Mutating an antibody Fv against an HMA domain-containing protein

The target, an HMA domain-containing protein from Pentapetalae: MANVVELKVGLHCDECIKKILRAIKKIEDIETYDIDKQLSKVTVTGNVTTEEVIKVIHKVGKQASNWGQQEPSADNCYSYSV

The starting Fv, numbered sequentially along each chain: VH: QVQLTESGPGLVAPSQSLSITCTVSGFSLAISLMHWVRQPPGKGLEWLVVIDFDGDTSYNSALKSRLSISKDNSKSQVFLKMNSLQTDDTAMYYCARGHPMDYWGQGTTLTVSS VL: DIELTQSPATLSVTPGDSVSLSCRASQSVGKLMHWYQQKSHESPRLLIKYASMRESGIPSRFSGSGSGTDFTLSINSVETEDFGMYFCQQSKGFPYTFGGGTKLEIK

The predicted pose of the binder on its target:
Amino acid sequence: MANVVELKVGLHCDECIKKILRAIKKIEDIETYDIDKQLSKVTVTGNVTTEEVIKVIHKVGKQASNWGQQEPSADNCYSYSV
Amino acid sequence: QVQLTESGPGLVAPSQSLSITCTVSGFSLAISLMHWVRQPPGKGLEWLVVIDFDGDTSYNSALKSRLSISKDNSKSQVFLKMNSLQTDDTAMYYCARGHPMDYWGQGTTLTVSS
Amino acid sequence: DIELTQSPATLSVTPGDSVSLSCRASQSVGKLMHWYQQKSHESPRLLIKYASMRESGIPSRFSGSGSGTDFTLSINSVETEDFGMYFCQQSKGFPYTFGGGTKLEIK
């Protein structure tokens, strides 16, 4: 079952970004991946979970959290758990 | 600001080769995924090829024997070559970024005519 | 190759009408279906990604649904700037493919 995983990751230089991309590219069951440096956003699709992708990013020395953490909602229960 | 701009020869004779360039700005090509897509006049879109951040490529198998993609990260340029052109290769050629393709160039027209 | 069949080929509508455009895949693509708008003399513009996620800057009258083989793009209350071509595109397998398009035109 394919999931769409969106993460916030500090994306400061191309060499750090390339390390993240290489690590993601090695995940079994990845279908697609994409990165937006300006948004500090990593998107991964495939038979993967948010936890699995975060773990891979941690292994290269970077922190990642669920993308939705920055979307405020005073009127609704809005949760992207990390 | 993200921009992609294609440039190419415009008119080419049959059996010759196409070389077109996509010049990008506002983002780093070195961390990006880039596609070529074409559209014959009045018709739909046909995906041609992708090159990833690391230089790995995937080609449309129907055209693979005639296509080559490369890039130069330092010049912010992506190149498409196509050999053995025929009249049915007449199309608008676009470069595009990402999965899915969130930014597209304006396209460059190729006409293959004798 | 994964074939995408769009229907109808042409929709003739009056501004204010609500419409649905269909895209059917020859095999499952999961949620890896995307929708583009192409106005006359312009490049394609991404509207909906991953079946249902609206791209930043796209008006809320556009929405997408479906998974597997059947996908729908809905436009609630069509505006005059919405006329043009609409294409679906799958990214499940190589080669990536596009549907043949639906033309949305003024009645």

All structures and outcomes here are computed predictions, untested by experiment.

Problem. The starting design is the first reference. Its heavy-chain Ser28, in CDR-H1, hydrogen-bonds to target Asp14. Would Ser28Arg strengthen the predicted grip on the target?

Solution. No, the predicted grip weakens, and the reference stands. Arginine forms a salt bridge with Asp14, but heavy-chain Phe53 loses contact with target Lys25. The long side chain may shift the fit enough to outweigh its new charge pair.

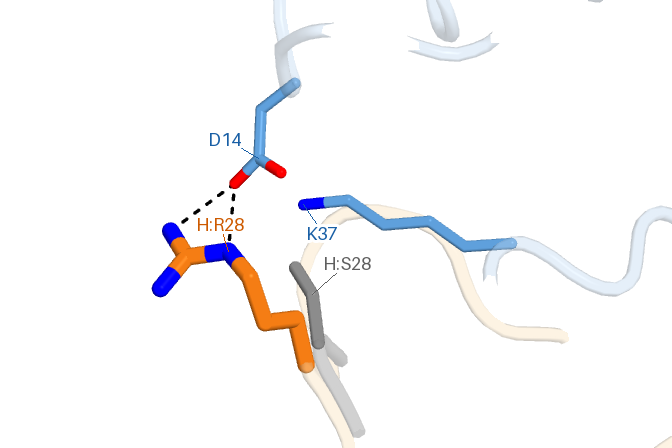
Heavy-chain Ser28Arg near target Asp14 and Lys37, with the old side chain gray, the new one orange and target residues blue. Only one of the repeated predictions is pictured each time, with dashes for its possible hydrogen bonds; the discussion ignores those that don't recur across predictions.

Problem. Heavy-chain Ile31, in CDR-H1, rests against target Asp14, Ile17 and Lys37. Is predicted binding up, down or flat after Ile31Val?

Solution. Flat, so isoleucine stays. Valine still meets Asp14 and Ile17 but misses Lys37, and heavy-chain His99 loses a backbone hydrogen bond with target Asp34. A smaller branched hydrophobe apparently does most of the same job.

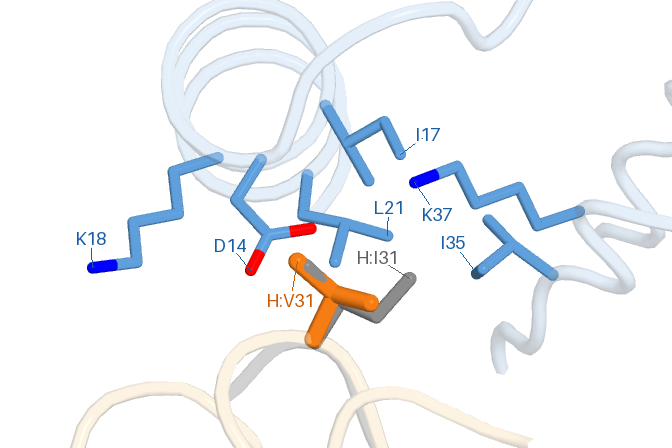
Heavy-chain Ile31Val among target Asp14, Ile17, Ile35 and Lys37.

Problem. Heavy-chain Arg97, at the base of CDR-H3, has no lasting contact with the target. Does Arg97Phe make the modelled binder less sticky?

Solution. Yes, it is predicted to be less sticky, and the mutation is dropped. Phenylalanine makes no lasting contact either, so contacts do not explain the loss. Arginine here often supports the loop's shape, which may be what suffers.

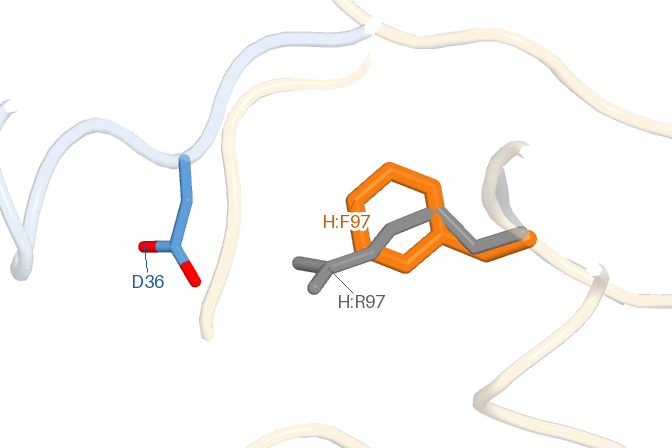
Heavy-chain Arg97Phe with target Asp36.

Problem. Heavy-chain Phe53, in CDR-H2, lies against Leu21, Arg22 and Lys25 of a target helix and Tyr33 of a strand. Can the Phe53Trp candidate out-bind the reference in the model?

Solution. No, it falls short. Tryptophan keeps Leu21, Arg22 and Tyr33, reaches Lys18 and hydrogen-bonds to Tyr33, but leaves Lys25. The larger ring probably sits less comfortably between helix and strand.

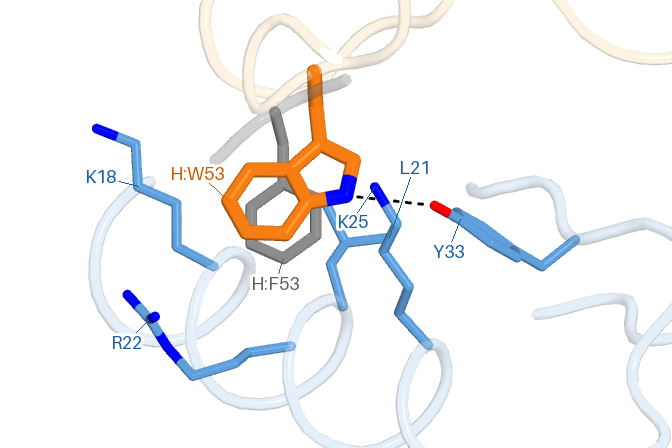
Heavy-chain Phe53Trp among target Lys18, Leu21, Arg22, Lys25 and Tyr33.

Problem. Light-chain Tyr50, in CDR-L2, covers Val4, Thr43 and Thr45 on the target's sheet. How would Tyr50Gly change the predicted interaction?

Solution. It would weaken it, so tyrosine stays. Glycine only grazes Val4. Contacts shift elsewhere: heavy-chain Arg97 gains a salt bridge with target Asp36, for example, while heavy-chain His99 loses its bond with target Asp34. The gains seemingly cannot replace a broad ring lying across the sheet.

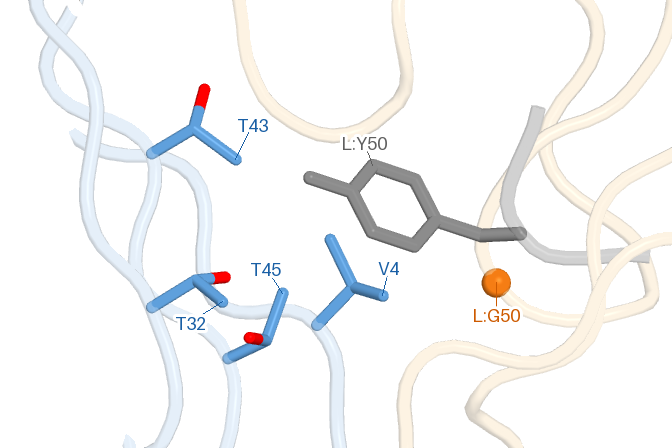
Light-chain Tyr50Gly with target Val4, Thr43 and Thr45.

Problem. Heavy-chain Asp52, in CDR-H2, forms a salt bridge with target Lys25 and a hydrogen bond with target Tyr33. Would Asp52Trp tighten the modelled grip?

Solution. No, the predicted grip is far weaker, and the candidate is rejected. It cannot be placed reliably on the target, so its contacts are unknown. Replacing a carboxylate that serves two partners with a bulky, neutral ring is the likely cause.

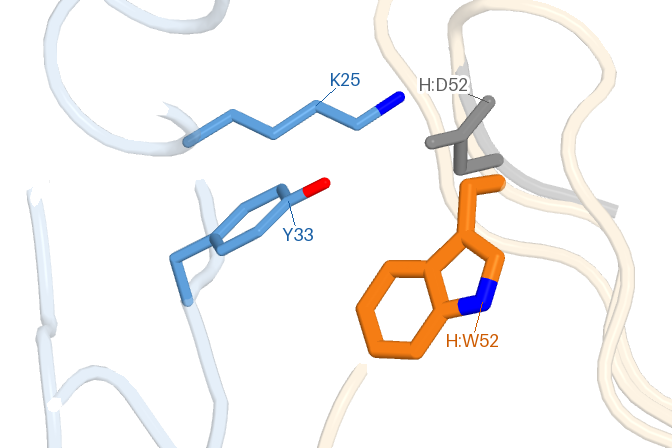
Heavy-chain Asp52Trp with target Lys25 and Tyr33.

Problem. Light-chain Leu32, in CDR-L1, sits against target Thr45. Does Leu32Phe send predicted binding up, down or nowhere?

Solution. Down, and leucine is kept. The ring touches target Ala2 and Glu31 as well as Thr45, but light-chain Lys92 stops packing against Glu31 and heavy-chain His99 loses its bond with target Asp34. The extra bulk may crowd out existing contacts.

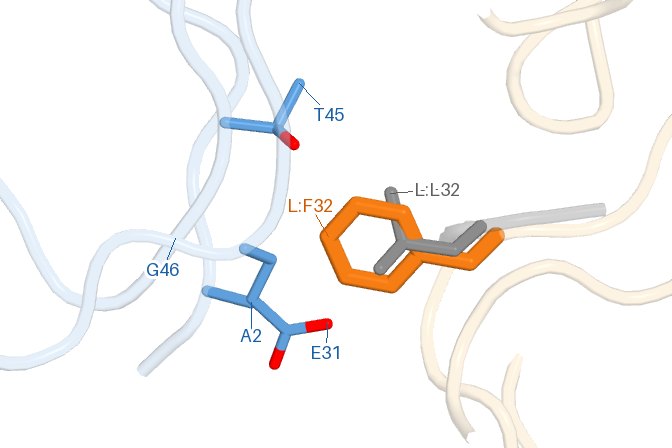
Light-chain Leu32Phe among target Ala2, Glu31, Thr45 and Gly46.

Problem. Back at heavy-chain Phe53, the ring touches target Leu21, Arg22, Lys25 and Tyr33. Is the Phe53Gln candidate predicted to be less sticky than the reference?

Solution. Yes, far less sticky in the model, and it is discarded. Glutamine retains Leu21 and Tyr33 and hydrogen-bonds to the latter, while heavy-chain Asp52 loses its own bond to Tyr33. Together with the tryptophan result, this suggests a site suited to a hydrophobic ring of phenylalanine's size.

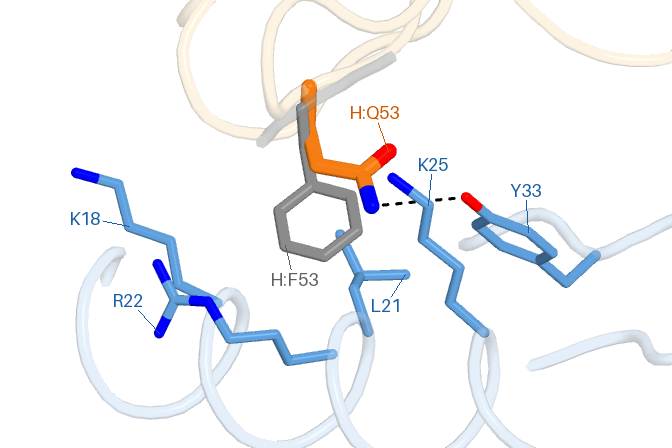
Heavy-chain Phe53Gln among target Leu21, Arg22, Lys25 and Tyr33.

Problem. Heavy-chain His99, in CDR-H3, leans on target Thr32 and makes a backbone hydrogen bond with target Asp34. Can His99Asn beat the reference's predicted binding?

Solution. Yes, it can, and this candidate becomes the reference. Asparagine gives up Thr32 but keeps the hydrogen bond, and heavy-chain Leu33 now meets target Tyr33. The smaller side chain may let the neighboring loop settle closer to the strand.

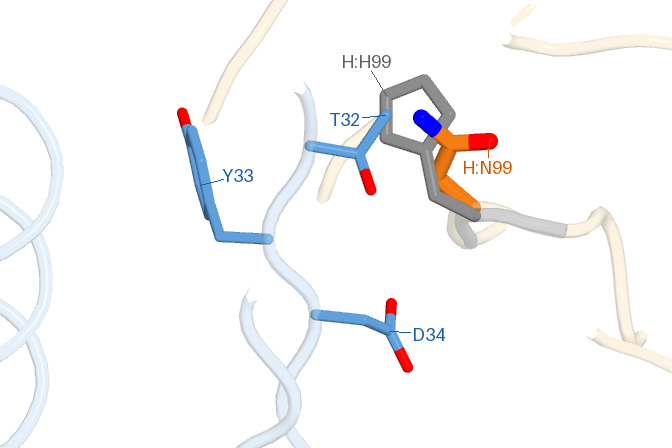
Heavy-chain His99Asn beside target Thr32, Tyr33 and Asp34.

Problem. Heavy-chain Ala30, in CDR-H1, just brushes target Asp14 and Lys18. What would Ala30Pro do to the modelled interaction?

Solution. It likely would not change it, and alanine stays. Proline brushes the same residues. This peripheral position seems to tolerate a stiffer backbone without profiting from it.

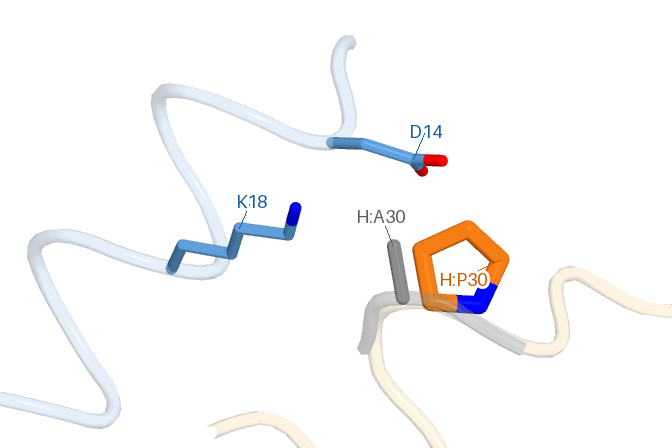
Heavy-chain Ala30Pro near target Asp14 and Lys18.

Problem. Light-chain Tyr50 lies across target Val4, Thr43 and Thr45. Would Tyr50Phe give a firmer predicted hold?

Solution. No, the predicted hold weakens, so the reference is unchanged. Phenylalanine touches the same residues, leaving the loss unexplained by contacts. Since the hydroxyl is the only difference, its polarity may suit this threonine-rich surface.

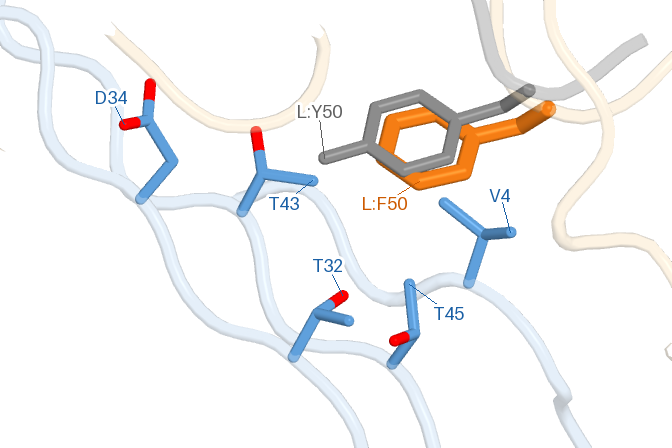
Light-chain Tyr50Phe with target Val4, Asp34, Thr43 and Thr45.

Problem. Heavy-chain Asp56, in CDR-H2, also forms a salt bridge with target Lys25. Is computed binding up, down or flat after Asp56Gly?

Solution. Down, so aspartate stays. Glycine makes no lasting contact, and although heavy-chain Asp54 picks up Lys25, heavy-chain Leu33 loses target Tyr33. The lost charge and a looser backbone could both contribute.

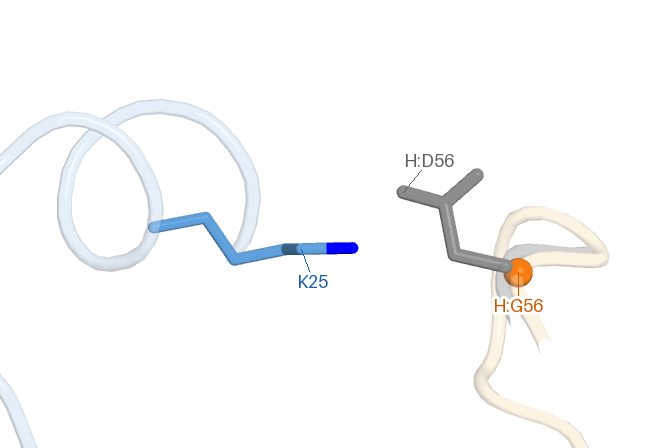
Heavy-chain Asp56Gly with target Lys25.

Problem. Heavy-chain Ser32, in CDR-H1, makes no consistent contact with the target. Does Ser32Tyr reduce the binder's predicted stickiness?

Solution. No, it is predicted to become stickier, and the candidate is the new reference, with His99Asn retained. Tyrosine settles against target Ile35 and hydrogen-bonds to the backbone of target Lys37. Its ring and hydroxyl apparently reach surface that serine was too short to use.

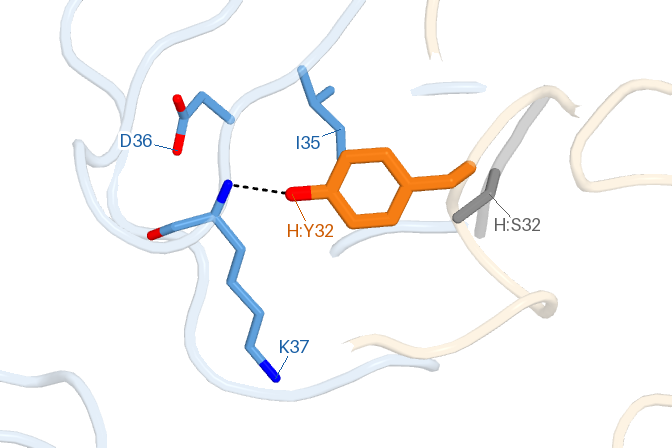
Heavy-chain Ser32Tyr beside target Ile35, Asp36 and Lys37.

Problem. Heavy-chain Asp52 still pairs with target Lys25 and hydrogen-bonds to target Tyr33. Is the Asp52Glu candidate expected to out-bind the reference?

Solution. Yes, it is, and it becomes the reference, carrying both earlier mutations. Glutamate keeps both interactions and also packs against Tyr33, while heavy-chain Asp54 switches its salt bridge from target Arg22 to Lys25. Unlike tryptophan, glutamate adds reach while preserving the charge, which probably accounts for the gain.

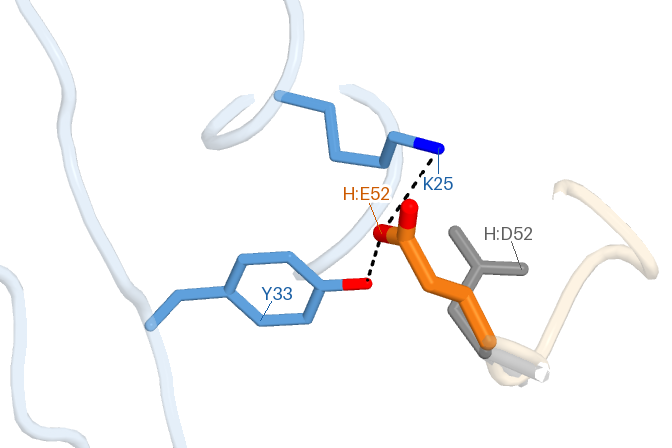
Heavy-chain Asp52Glu with target Lys25 and Tyr33.

Problem. Heavy-chain Asp54, in CDR-H2, now forms a salt bridge with target Lys25. How would Asp54Phe alter the computed interaction?

Solution. It would weaken it greatly, and the candidate is set aside. No trustworthy bound arrangement emerges. A hydrophobic ring is probably a poor substitute for an acid facing this positively charged helix.

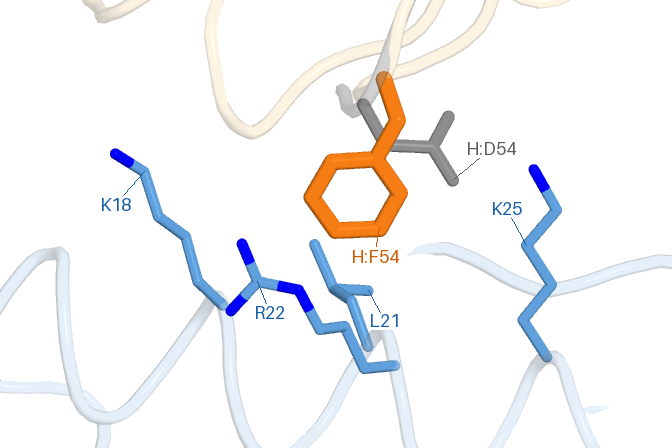
Heavy-chain Asp54Phe near target Lys18, Leu21, Arg22 and Lys25.

Problem. In the current reference, light-chain Leu32 touches target Glu31 and Thr45. Would Leu32Lys strengthen the predicted grip?

Solution. No, the predicted grip weakens sharply, and leucine stays. Lysine forms a salt bridge with Glu31 and touches target Thr32 and Thr45. However, light-chain Lys92 stops packing against Glu31, and heavy-chain Phe53 loses target Lys18 and Lys25. Like phenylalanine here, lysine may compete with Lys92 for room and unsettle the wider fit.

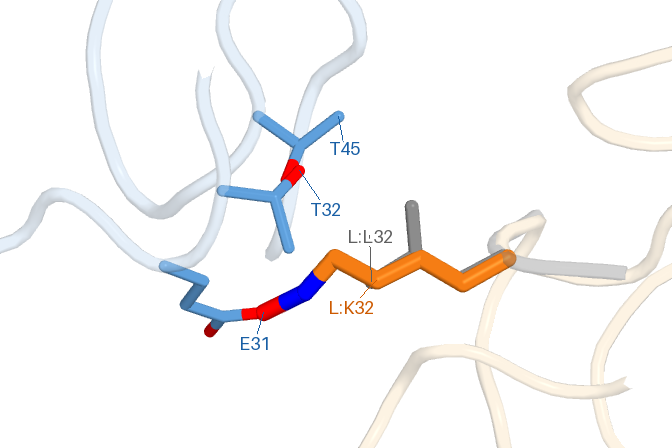
Light-chain Leu32Lys with target Glu31, Thr32 and Thr45, the old binder overlaid on the new pose.

The best design overall carries heavy-chain Ser32Tyr, Asp52Glu and His99Asn. It is predicted to bind far better than the start, with a confidently modelled interface.

Its sequence: VH: QVQLTESGPGLVAPSQSLSITCTVSGFSLAIYLMHWVRQPPGKGLEWLVVIEFDGDTSYNSALKSRLSISKDNSKSQVFLKMNSLQTDDTAMYYCARGNPMDYWGQGTTLTVSS VL: DIELTQSPATLSVTPGDSVSLSCRASQSVGKLMHWYQQKSHESPRLLIKYASMRESGIPSRFSGSGSGTDFTLSINSVETEDFGMYFCQQSKGFPYTFGGGTKLEIK

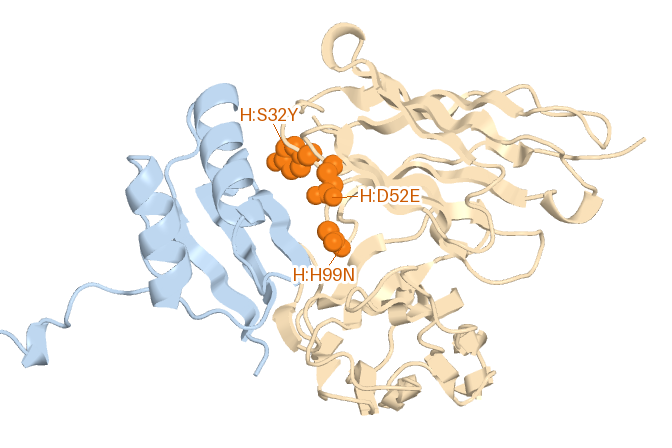
The final complex, with the target pale blue, the binder pale orange and side chains that differ from the start as orange spheres.

Against the target's basic helix, the predictions favor acids at heavy-chain 52, 54 and 56, all pairing with target Lys25, and glutamate over aspartate at 52. They favor phenylalanine at heavy-chain 53, between that helix and target Tyr33. Nearby, heavy-chain 28 prefers serine to arginine opposite target Asp14, 31 accepts isoleucine or valine, and 32 gains from a tyrosine reaching target Ile35 and Lys37.

Along the target's sheet, the predictions favor a small polar asparagine at heavy-chain 99 beside target Asp34, tyrosine with its hydroxyl at light-chain 50, and leucine at light-chain 32, leaving target Glu31 to light-chain Lys92. They disfavor trading the CDR-H2 acids for rings or glycine, replacing heavy-chain Arg97 with phenylalanine, and adding bulk or charge that wins a local contact at the expense of established ones.